An arginine flanked by hydrophobic side chains marks the binding site on this target, a bacterial type IV Mrr restriction endonuclease domain-containing protein. Facing it is an 89-residue helical minibinder.

Target: MTKAIPFYEKRIKSVLLQIGIAESTLLKTHDKVDSSTEFDLFFELDGKTYGIGAKRTLRERYKQFIKTAQMSAIDVMIEVTLGTDLTIEKANAIVNHGIYLFIADEIYHSNVDWQHMANIYSCKDLTLATLQALAKS

Starting binder: MTAKEKLELFDEKFDEMDEAVDKLLEEGDVDAAEELLEGFLAEFSALRQQLRDKVSDEDGRDLFEEFTFNFSMFKFHMLTLIRRRRRRQ

Folding the sequences together gives this model.
Amino acid sequence: MTKAIPFYEKRIKSVLLQIGIAESTLLKTHDKVDSSTEFDLFFELDGKTYGIGAKRTLRERYKQFIKTAQMSAIDVMIEVTLGTDLTIEKANAIVNHGIYLFIADEIYHSNVDWQHMANIYSCKDLTLATLQALAKS
Amino acid sequence: MTAKEKLELFDEKFDEMDEAVDKLLEEGDVDAAEELLEGFLAEFSALRQQLRDKVSDEDGRDLFEEFTFNFSMFKFHMLTLIRRRRRRQ
């Protein structure tokens, strides 16, 4: 009955555990009670809540994640994506709504525009220190 | 074989490599783990290129994009693991 968890979500969860996020605070996406506020991953760190959406490509679906961020009481909203279909317009729409965008490292470094925009990060920067800093912004 | 079935086969290969790397790291052999991973990453980078070169329709594009994201996240996961273990040594 339940849909298999996408492989990339499993890997992102593994990275979170490796950098020190407690497994007890991580929620499985298919176990969430409120399906209208969809995060692929949810966790707590230092009393702050974090929600992560993961999409291989943004297409038009990023607009729904923006709405989720605006309606959610989550302290830190993160979108993880490849970045291959990221445009300046899409990036601005996402970051201007308080969402932190993490893109594949090779894509991050392939275009200086991403490196000059606030709140756009390489996935390589998904570290405990970065996560803690995002909550203080 | 369907695109979904291919992606599942690739995911199994990523899991097998993860287990092999984990075992070497638990044994304390970080250099061996990194060398094994490097060979795998090179092989699957070549596979990624083959999938890109064969894109001729939407199904091929979807397979290529999904594989690329899965491979990128696997690579990120494995390199994070190696980096963490080297800091402990």
């Amino acid at each position: 009955m339940t849909k298999a968890i996408p492989f990339y979500e499993k890997r992102i969860k593994s990275v979170l555990l490796q950098i020190g996020i407690a497994e007890s605070t991580l929620l499985k996406t298919h176990d969430k009670v409120d399906s209208s506020t969809e995060f692929d991953l949810f966790f707590e760190l230092d009393g702050k809540t974090y929600g992560i959406g993961a999409k291989r490509t943004l297409r038009e679906r990023y607009k729904q994640f923006i709405k989720t961020a605006q309606m959610s009481a989550i302290d830190v909203m993160i979108e993880v994506t490849l970045g291959t279909d990221l445009t300046i317009e899409k990036a601005n729409a996402i970051v201007n709504h308080g969402i932190y965008l993490f893109i594949a490292d090779e894509i991050y470094h392939s275009n200086v525009d991403w490196q000059h925009m606030a709140n756009i990060y390489s996935c390589k920067d998904l570290t405990l220190a970065t996560l803690q800093a995002l909550a203080k912004s | 074989m369907t695109a979904k079935e291919k992606l599942e086969l690739f995911d199994e290969k990523f899991d097998e490599m993860d287990e092999a790397v984990d075992k070497l790291l638990e044994e304390g052999d970080v250099d061996a783990a990194e060398e094994l991973l490097e060979g795998f990453l090179a092989e699957f980078s070549a596979l990624r290129q083959q999938l890109r070169d064969k894109v001729s329709d939407e199904d091929g594009r979807d397979l290529f994009e999904e594989f690329t994201f899965n491979f990128s996240m696997f690579k990120f996961h494995m390199l994070t693991l190696i980096r963490r273990r080297r800091r402990r040594q």

That arginine is the target's R11. The binder's third helix lies across it and the neighboring Y8, I12 and V15, while the first helix brings acidic residues alongside. Each design makes its swaps in the template, the best binder so far. Nothing here was measured: all structures and effects on binding come from computation.

## Positions 11, 14 and 81

What follows from D11N, F14Q and L81M? The design is a poorer predicted binder. In the first helix, D11 and F14 rest against the target's F7, whereas N11 only grazes it and Q14 just reaches the target's R11. M81 keeps the leucine's contact with target Q18, so weaker packing on F7 is the likelier cost.

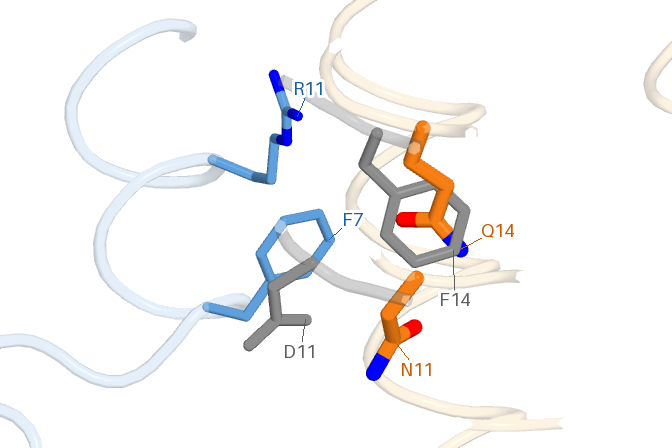
F14Q and D11N near target F7 and R11, with old side chains gray, new ones orange and target residues blue. Dashes in these pictures mark polar contacts in a single prediction; some don't hold up in repeat predictions, and the text doesn't count them.

## Positions 69, 73 and 77

How do F69M, M73W and H77Q fare in the third helix? Together they are predicted to be highly advantageous, and this design becomes the template.

W73 keeps the methionine's contacts with target Y8, R11 and I12 and adds V15, V80, C123 and L126, suggesting that its broad ring fills a hydrophobic hollow. M69 retains target Y8, V80, T81 and L82 but releases K55 and R56. Q77 preserves the hydrogen bond to target R11 and adds one from its backbone to Q18. The three swaps share the credit.

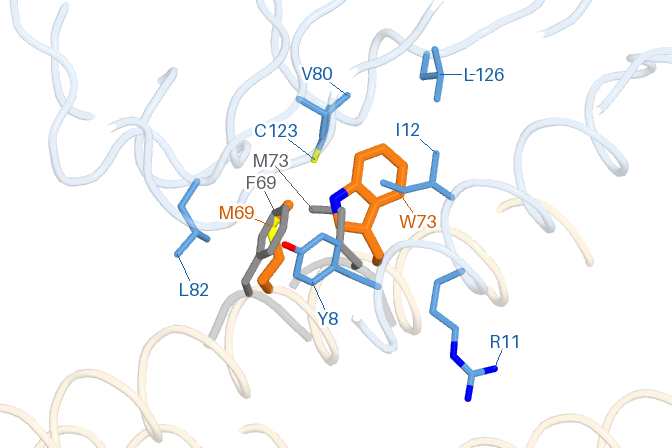
M73W and F69M among target Y8, R11, I12, V80, L82, C123 and L126.

## Positions 69 and 80

What about M69I with T80F? The pair is predicted to be severely damaging, with no reliable binding arrangement. Branched isoleucine may fit the target's Y8 and V80 less well than flexible methionine. Alternatively, phenylalanine may crowd target Q18 and I19, which T80 only brushes.

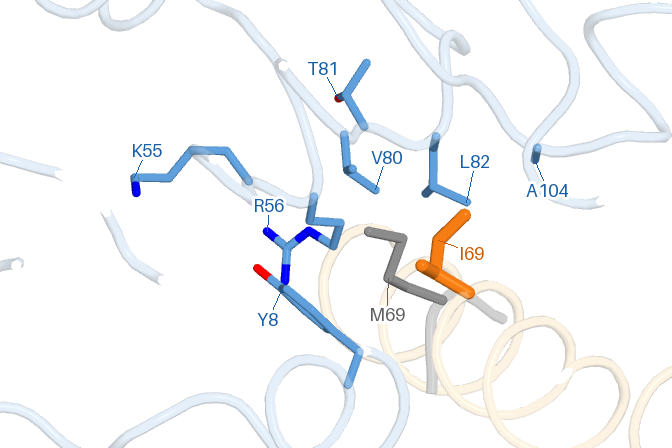
M69I overlaid on the template's pose, near target Y8, V80, T81 and L82.

## Positions 14, 52 and 76

Where do F14Q, R52E and F76Q lead? They give a far poorer predicted binder, whose placement is uncertain. F14 and R52 make little or no target contact in the template, but F76 covers target V15, C123 and K124. A polar amide plausibly suits that largely nonpolar patch badly.

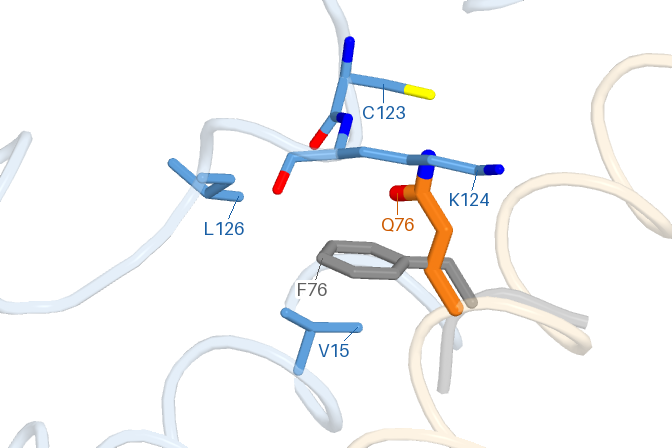
F76Q overlaid on the template's pose, near target V15, C123, K124 and L126.

## Positions 15, 48 and 76

What happens with D15H, R48D and F76L? The predicted damage is large. H15 trades salt bridges to target K10 and R11 for contact with F7. D48 loses the bridge to target E106, whose charge it now shares. L76 still meets target V15 and C123 but misses K124. Any of these losses could contribute.

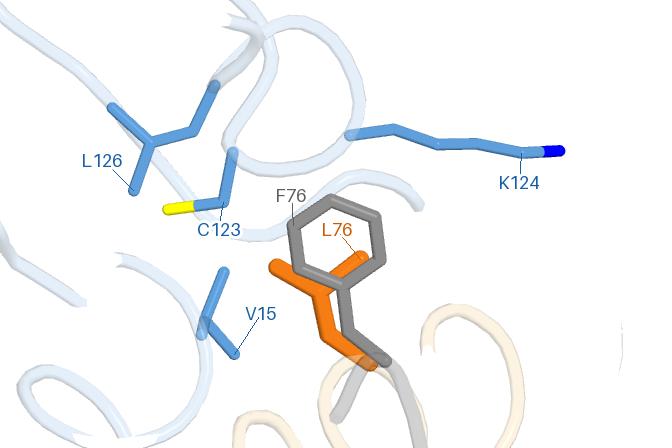
F76L beside target V15, C123, K124 and L126.

## Positions 62, 66 and 68

How does the binder take D62N, E66Y and T68F? It becomes a much poorer predicted binder, without a dependable pose. D62 and E66 both form salt bridges with the target's R56, which neutral replacements cannot do. F68 also adds bulk where threonine skims target L82.

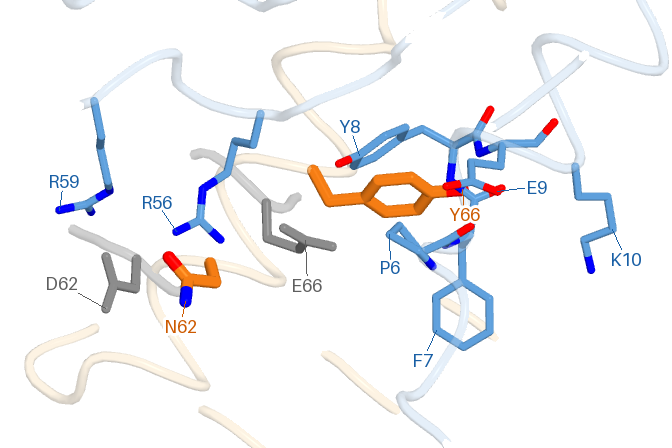
E66Y and D62N overlaid on the template's pose, near target Y8, R56 and R59.

## Positions 68 and 70

And T68V with N70F? These swaps are predicted to be very damaging, leaving the docking unresolved. N70 lies against target F7 and Y8 and hydrogen-bonds to the Y8 backbone, a bond phenylalanine's ring cannot make. Valine keeps threonine's shape beside target L82 and seems the milder change.

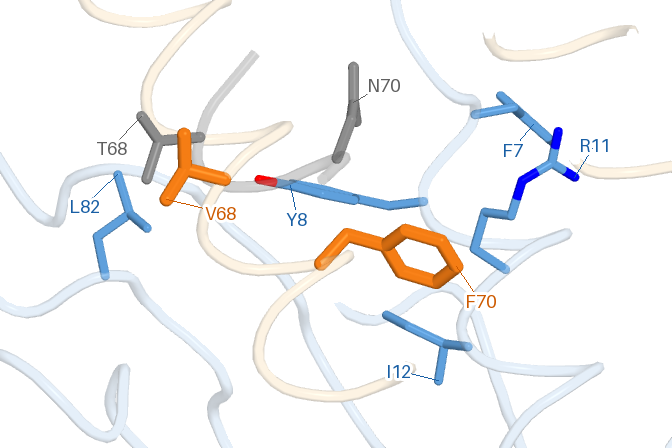
N70F and T68V near target F7, Y8, R11, I12 and L82.

## Positions 52, 65 and 76

What comes of R52E, E65K and F76M? The result is a far poorer predicted binder with no trustworthy pose. E65 packs against target R56 and L82, so lysine might be repelled by the arginine. Methionine gives up F76's ring over target V15, C123 and K124, while R52 has no stable contact to lose.

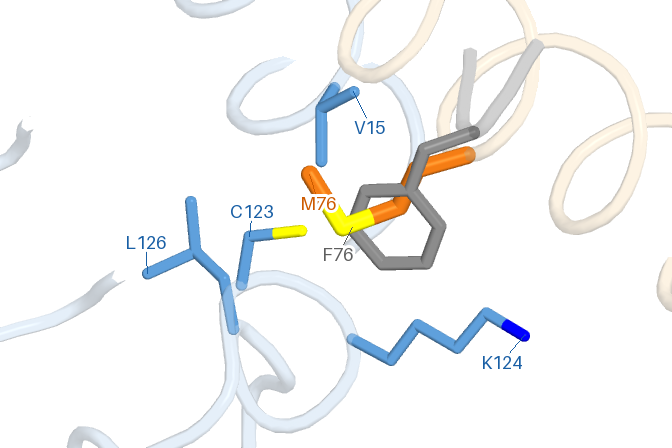
F76M overlaid on the template's pose, near target V15, C123, K124 and L126.

## Positions 14, 62 and 70

What do F14E, D62V and N70Y do? They are predicted to be heavily damaging, and no clear complex emerges. F14 scarcely meets the target, but V62 removes a salt bridge to target R56. Tyrosine, like phenylalanine, may be too large for N70's place against the target's Y8 backbone.

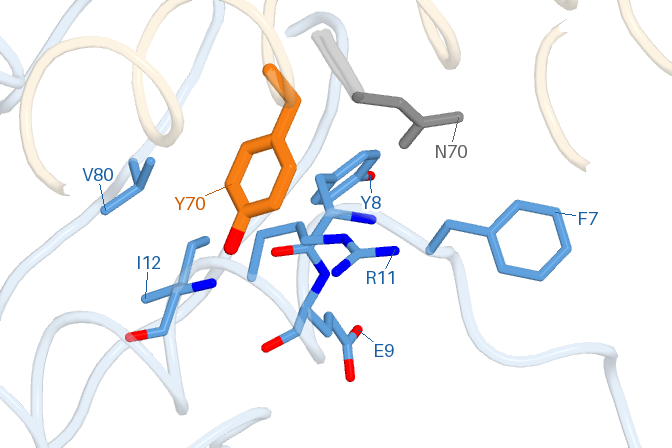
N70Y overlaid on the template's pose, near target F7, Y8, R11 and I12.

## Positions 7, 69 and 77

How do L7V, M69P and Q77S turn out? This is a much poorer predicted binder, with its position in doubt. Proline probably disrupts the third helix where M69 meets target Y8, V80 and L82. Serine may fall short of Q77's partner, target R11. L7 has only a glancing contact with target F7.

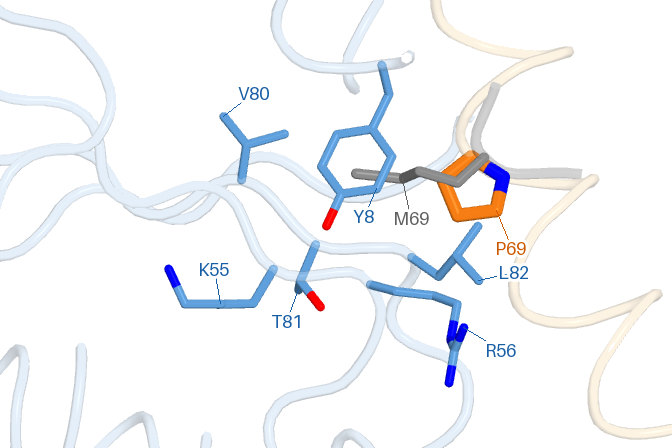
M69P overlaid on the template's pose, near target Y8, V80, T81 and L82.

## Positions 65 and 77

What is the effect of E65N and Q77Y? The pair is predicted to be strongly damaging. N65 still contacts target R56 and L82, though without a negative charge. Y77 spreads over target S14, V15 and Q18 but loses the hydrogen bond to R11. The extra packing apparently does not repay these polar losses.

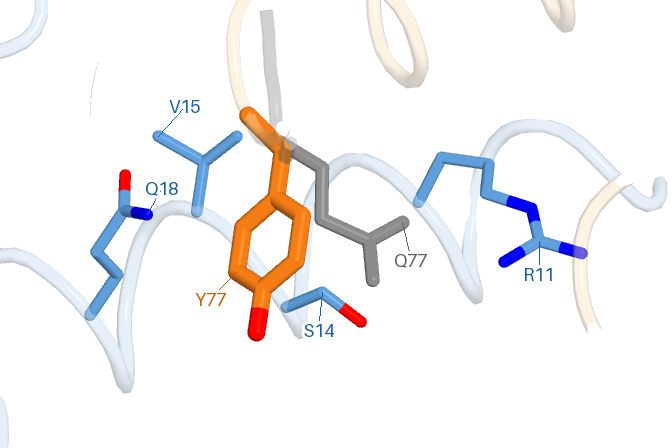
Q77Y beside target R11, S14, V15 and Q18.

## Positions 14, 48 and 65

What if the swaps are F14M, R48L and E65S? They make a poorer predicted binder. M14 remains marginal, and L48 forfeits the salt bridge to target E106. S65 hydrogen-bonds to target R56 but leaves L82. Elsewhere, the binder's N70 and Q77 lose their bonds to target Y8 and R11 respectively, so the cause may be spread out.

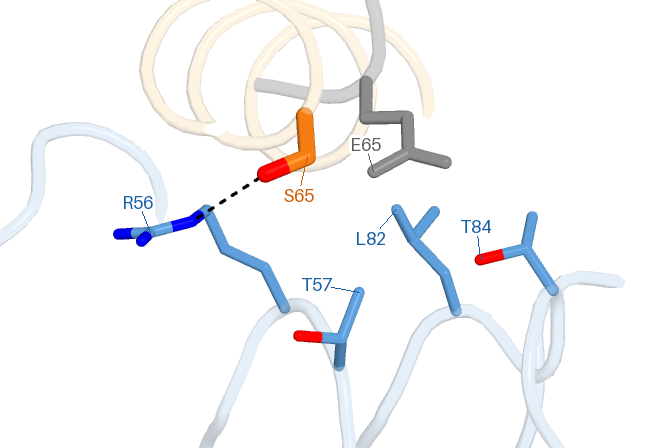
E65S near target R56, T57, L82 and T84.

## Positions 68 and 84

How does T68S combine with R84N? The combination is predicted to be advantageous and becomes the template. S68 settles against target L82, which threonine only skimmed. N84 hydrogen-bonds to the backbone of target Q18, where arginine made slight contact. The binder's D62 also gains a salt bridge to target R59. Shorter side chains may let the helix seat more closely, though neither swap is tested alone.

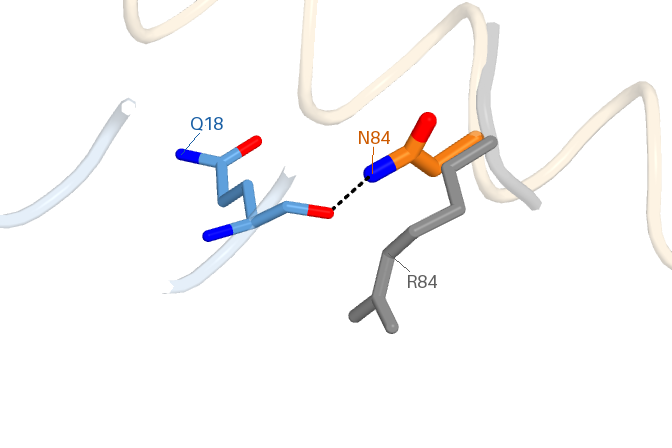
R84N beside target Q18.

## Positions 65, 74 and 77

What do E65Q, F74Y and Q77A bring? The predicted effect is severely damaging, with no convincing pose. Alanine cannot make Q77's side-chain hydrogen bonds to target R11 and S14. Y74 adds a hydroxyl to a ring lying on that same arginine, and Q65 removes a charge beside target T57 and L82.

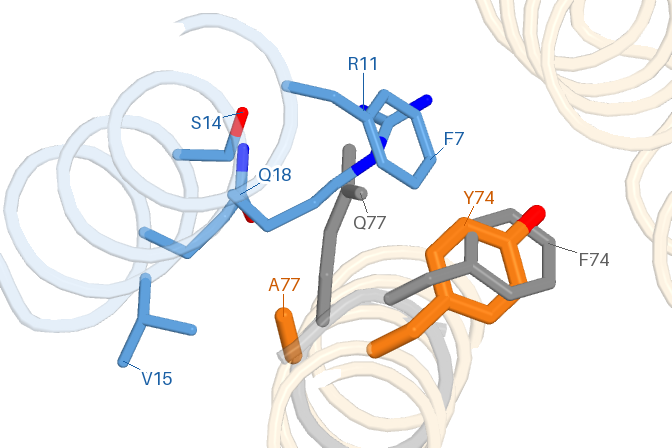
Q77A and F74Y overlaid on the template's pose, near target F7, R11, S14 and Q18.

## Positions 11, 14 and 75

How do D11N, F14Q and K75D play out? The design is a far poorer predicted binder. D75 gains a salt bridge to target K124, and Q14 stays peripheral. N11, however, loses the aspartate's packing on target F7 and its bridges to K10 and R11, which probably outweighs the gain.

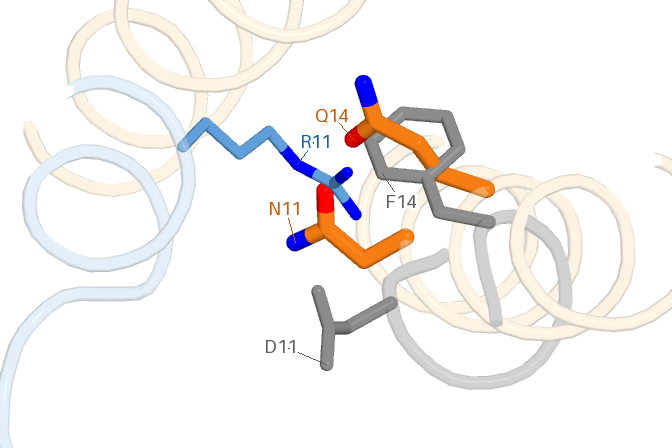
D11N and F14Q near target R11, with the old binder overlaid on the new pose.

## Positions 14 and 35

What about F14Q with E35A? These swaps are predicted to be damaging. Position 14 only grazes target R11 before and after, and position 35, in the second helix, has no lasting target contact. Their own contacts do not explain the result, although the binder's Q77 loses its hydrogen bonds to target R11 and S14.

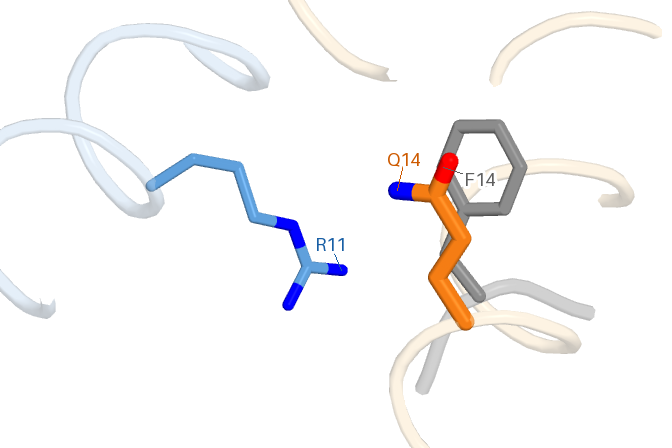
F14Q beside target R11.

## What the target asks for

The best design carries T68S, F69M, M73W, H77Q and R84N, and is a far better predicted binder than the start.

Final binder: MTAKEKLELFDEKFDEMDEAVDKLLEEGDVDAAEELLEGFLAEFSALRQQLRDKVSDEDGRDLFEEFSMNFSWFKFQMLTLIRNRRRRQ

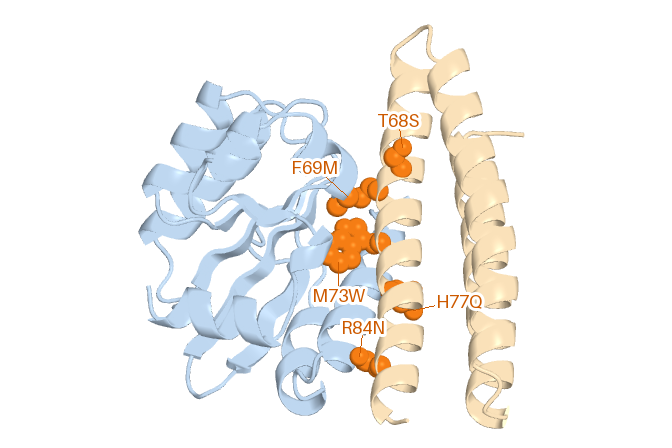
The final complex, with the target pale blue, the binder pale orange and side chains that differ from the start as orange spheres.

The predictions favor a hydrophobic center on the binder's third helix: tryptophan at 73 in the hollow lined by target I12, V15 and V80, flexible methionine at 69, and phenylalanines at 74 and 76. Around it they favor compact polar side chains: N70 for the target's Y8 backbone, Q77 for R11 and S14, N84 for the Q18 backbone, and S68 beside L82.

Complementary charges complete the modelled interface. The binder's D11 and D15 pair with target K10 and R11, its D62 and E66 with target R56, and its R48 with target E106.

Because swaps come in groups, individual preferences remain inferences. The predictions argue against removing those charges or that of E65, putting rings at 70 or 77, or introducing proline into the third helix. They also favor keeping F76 and even the peripheral F14, since every design that replaces either is a poorer predicted binder.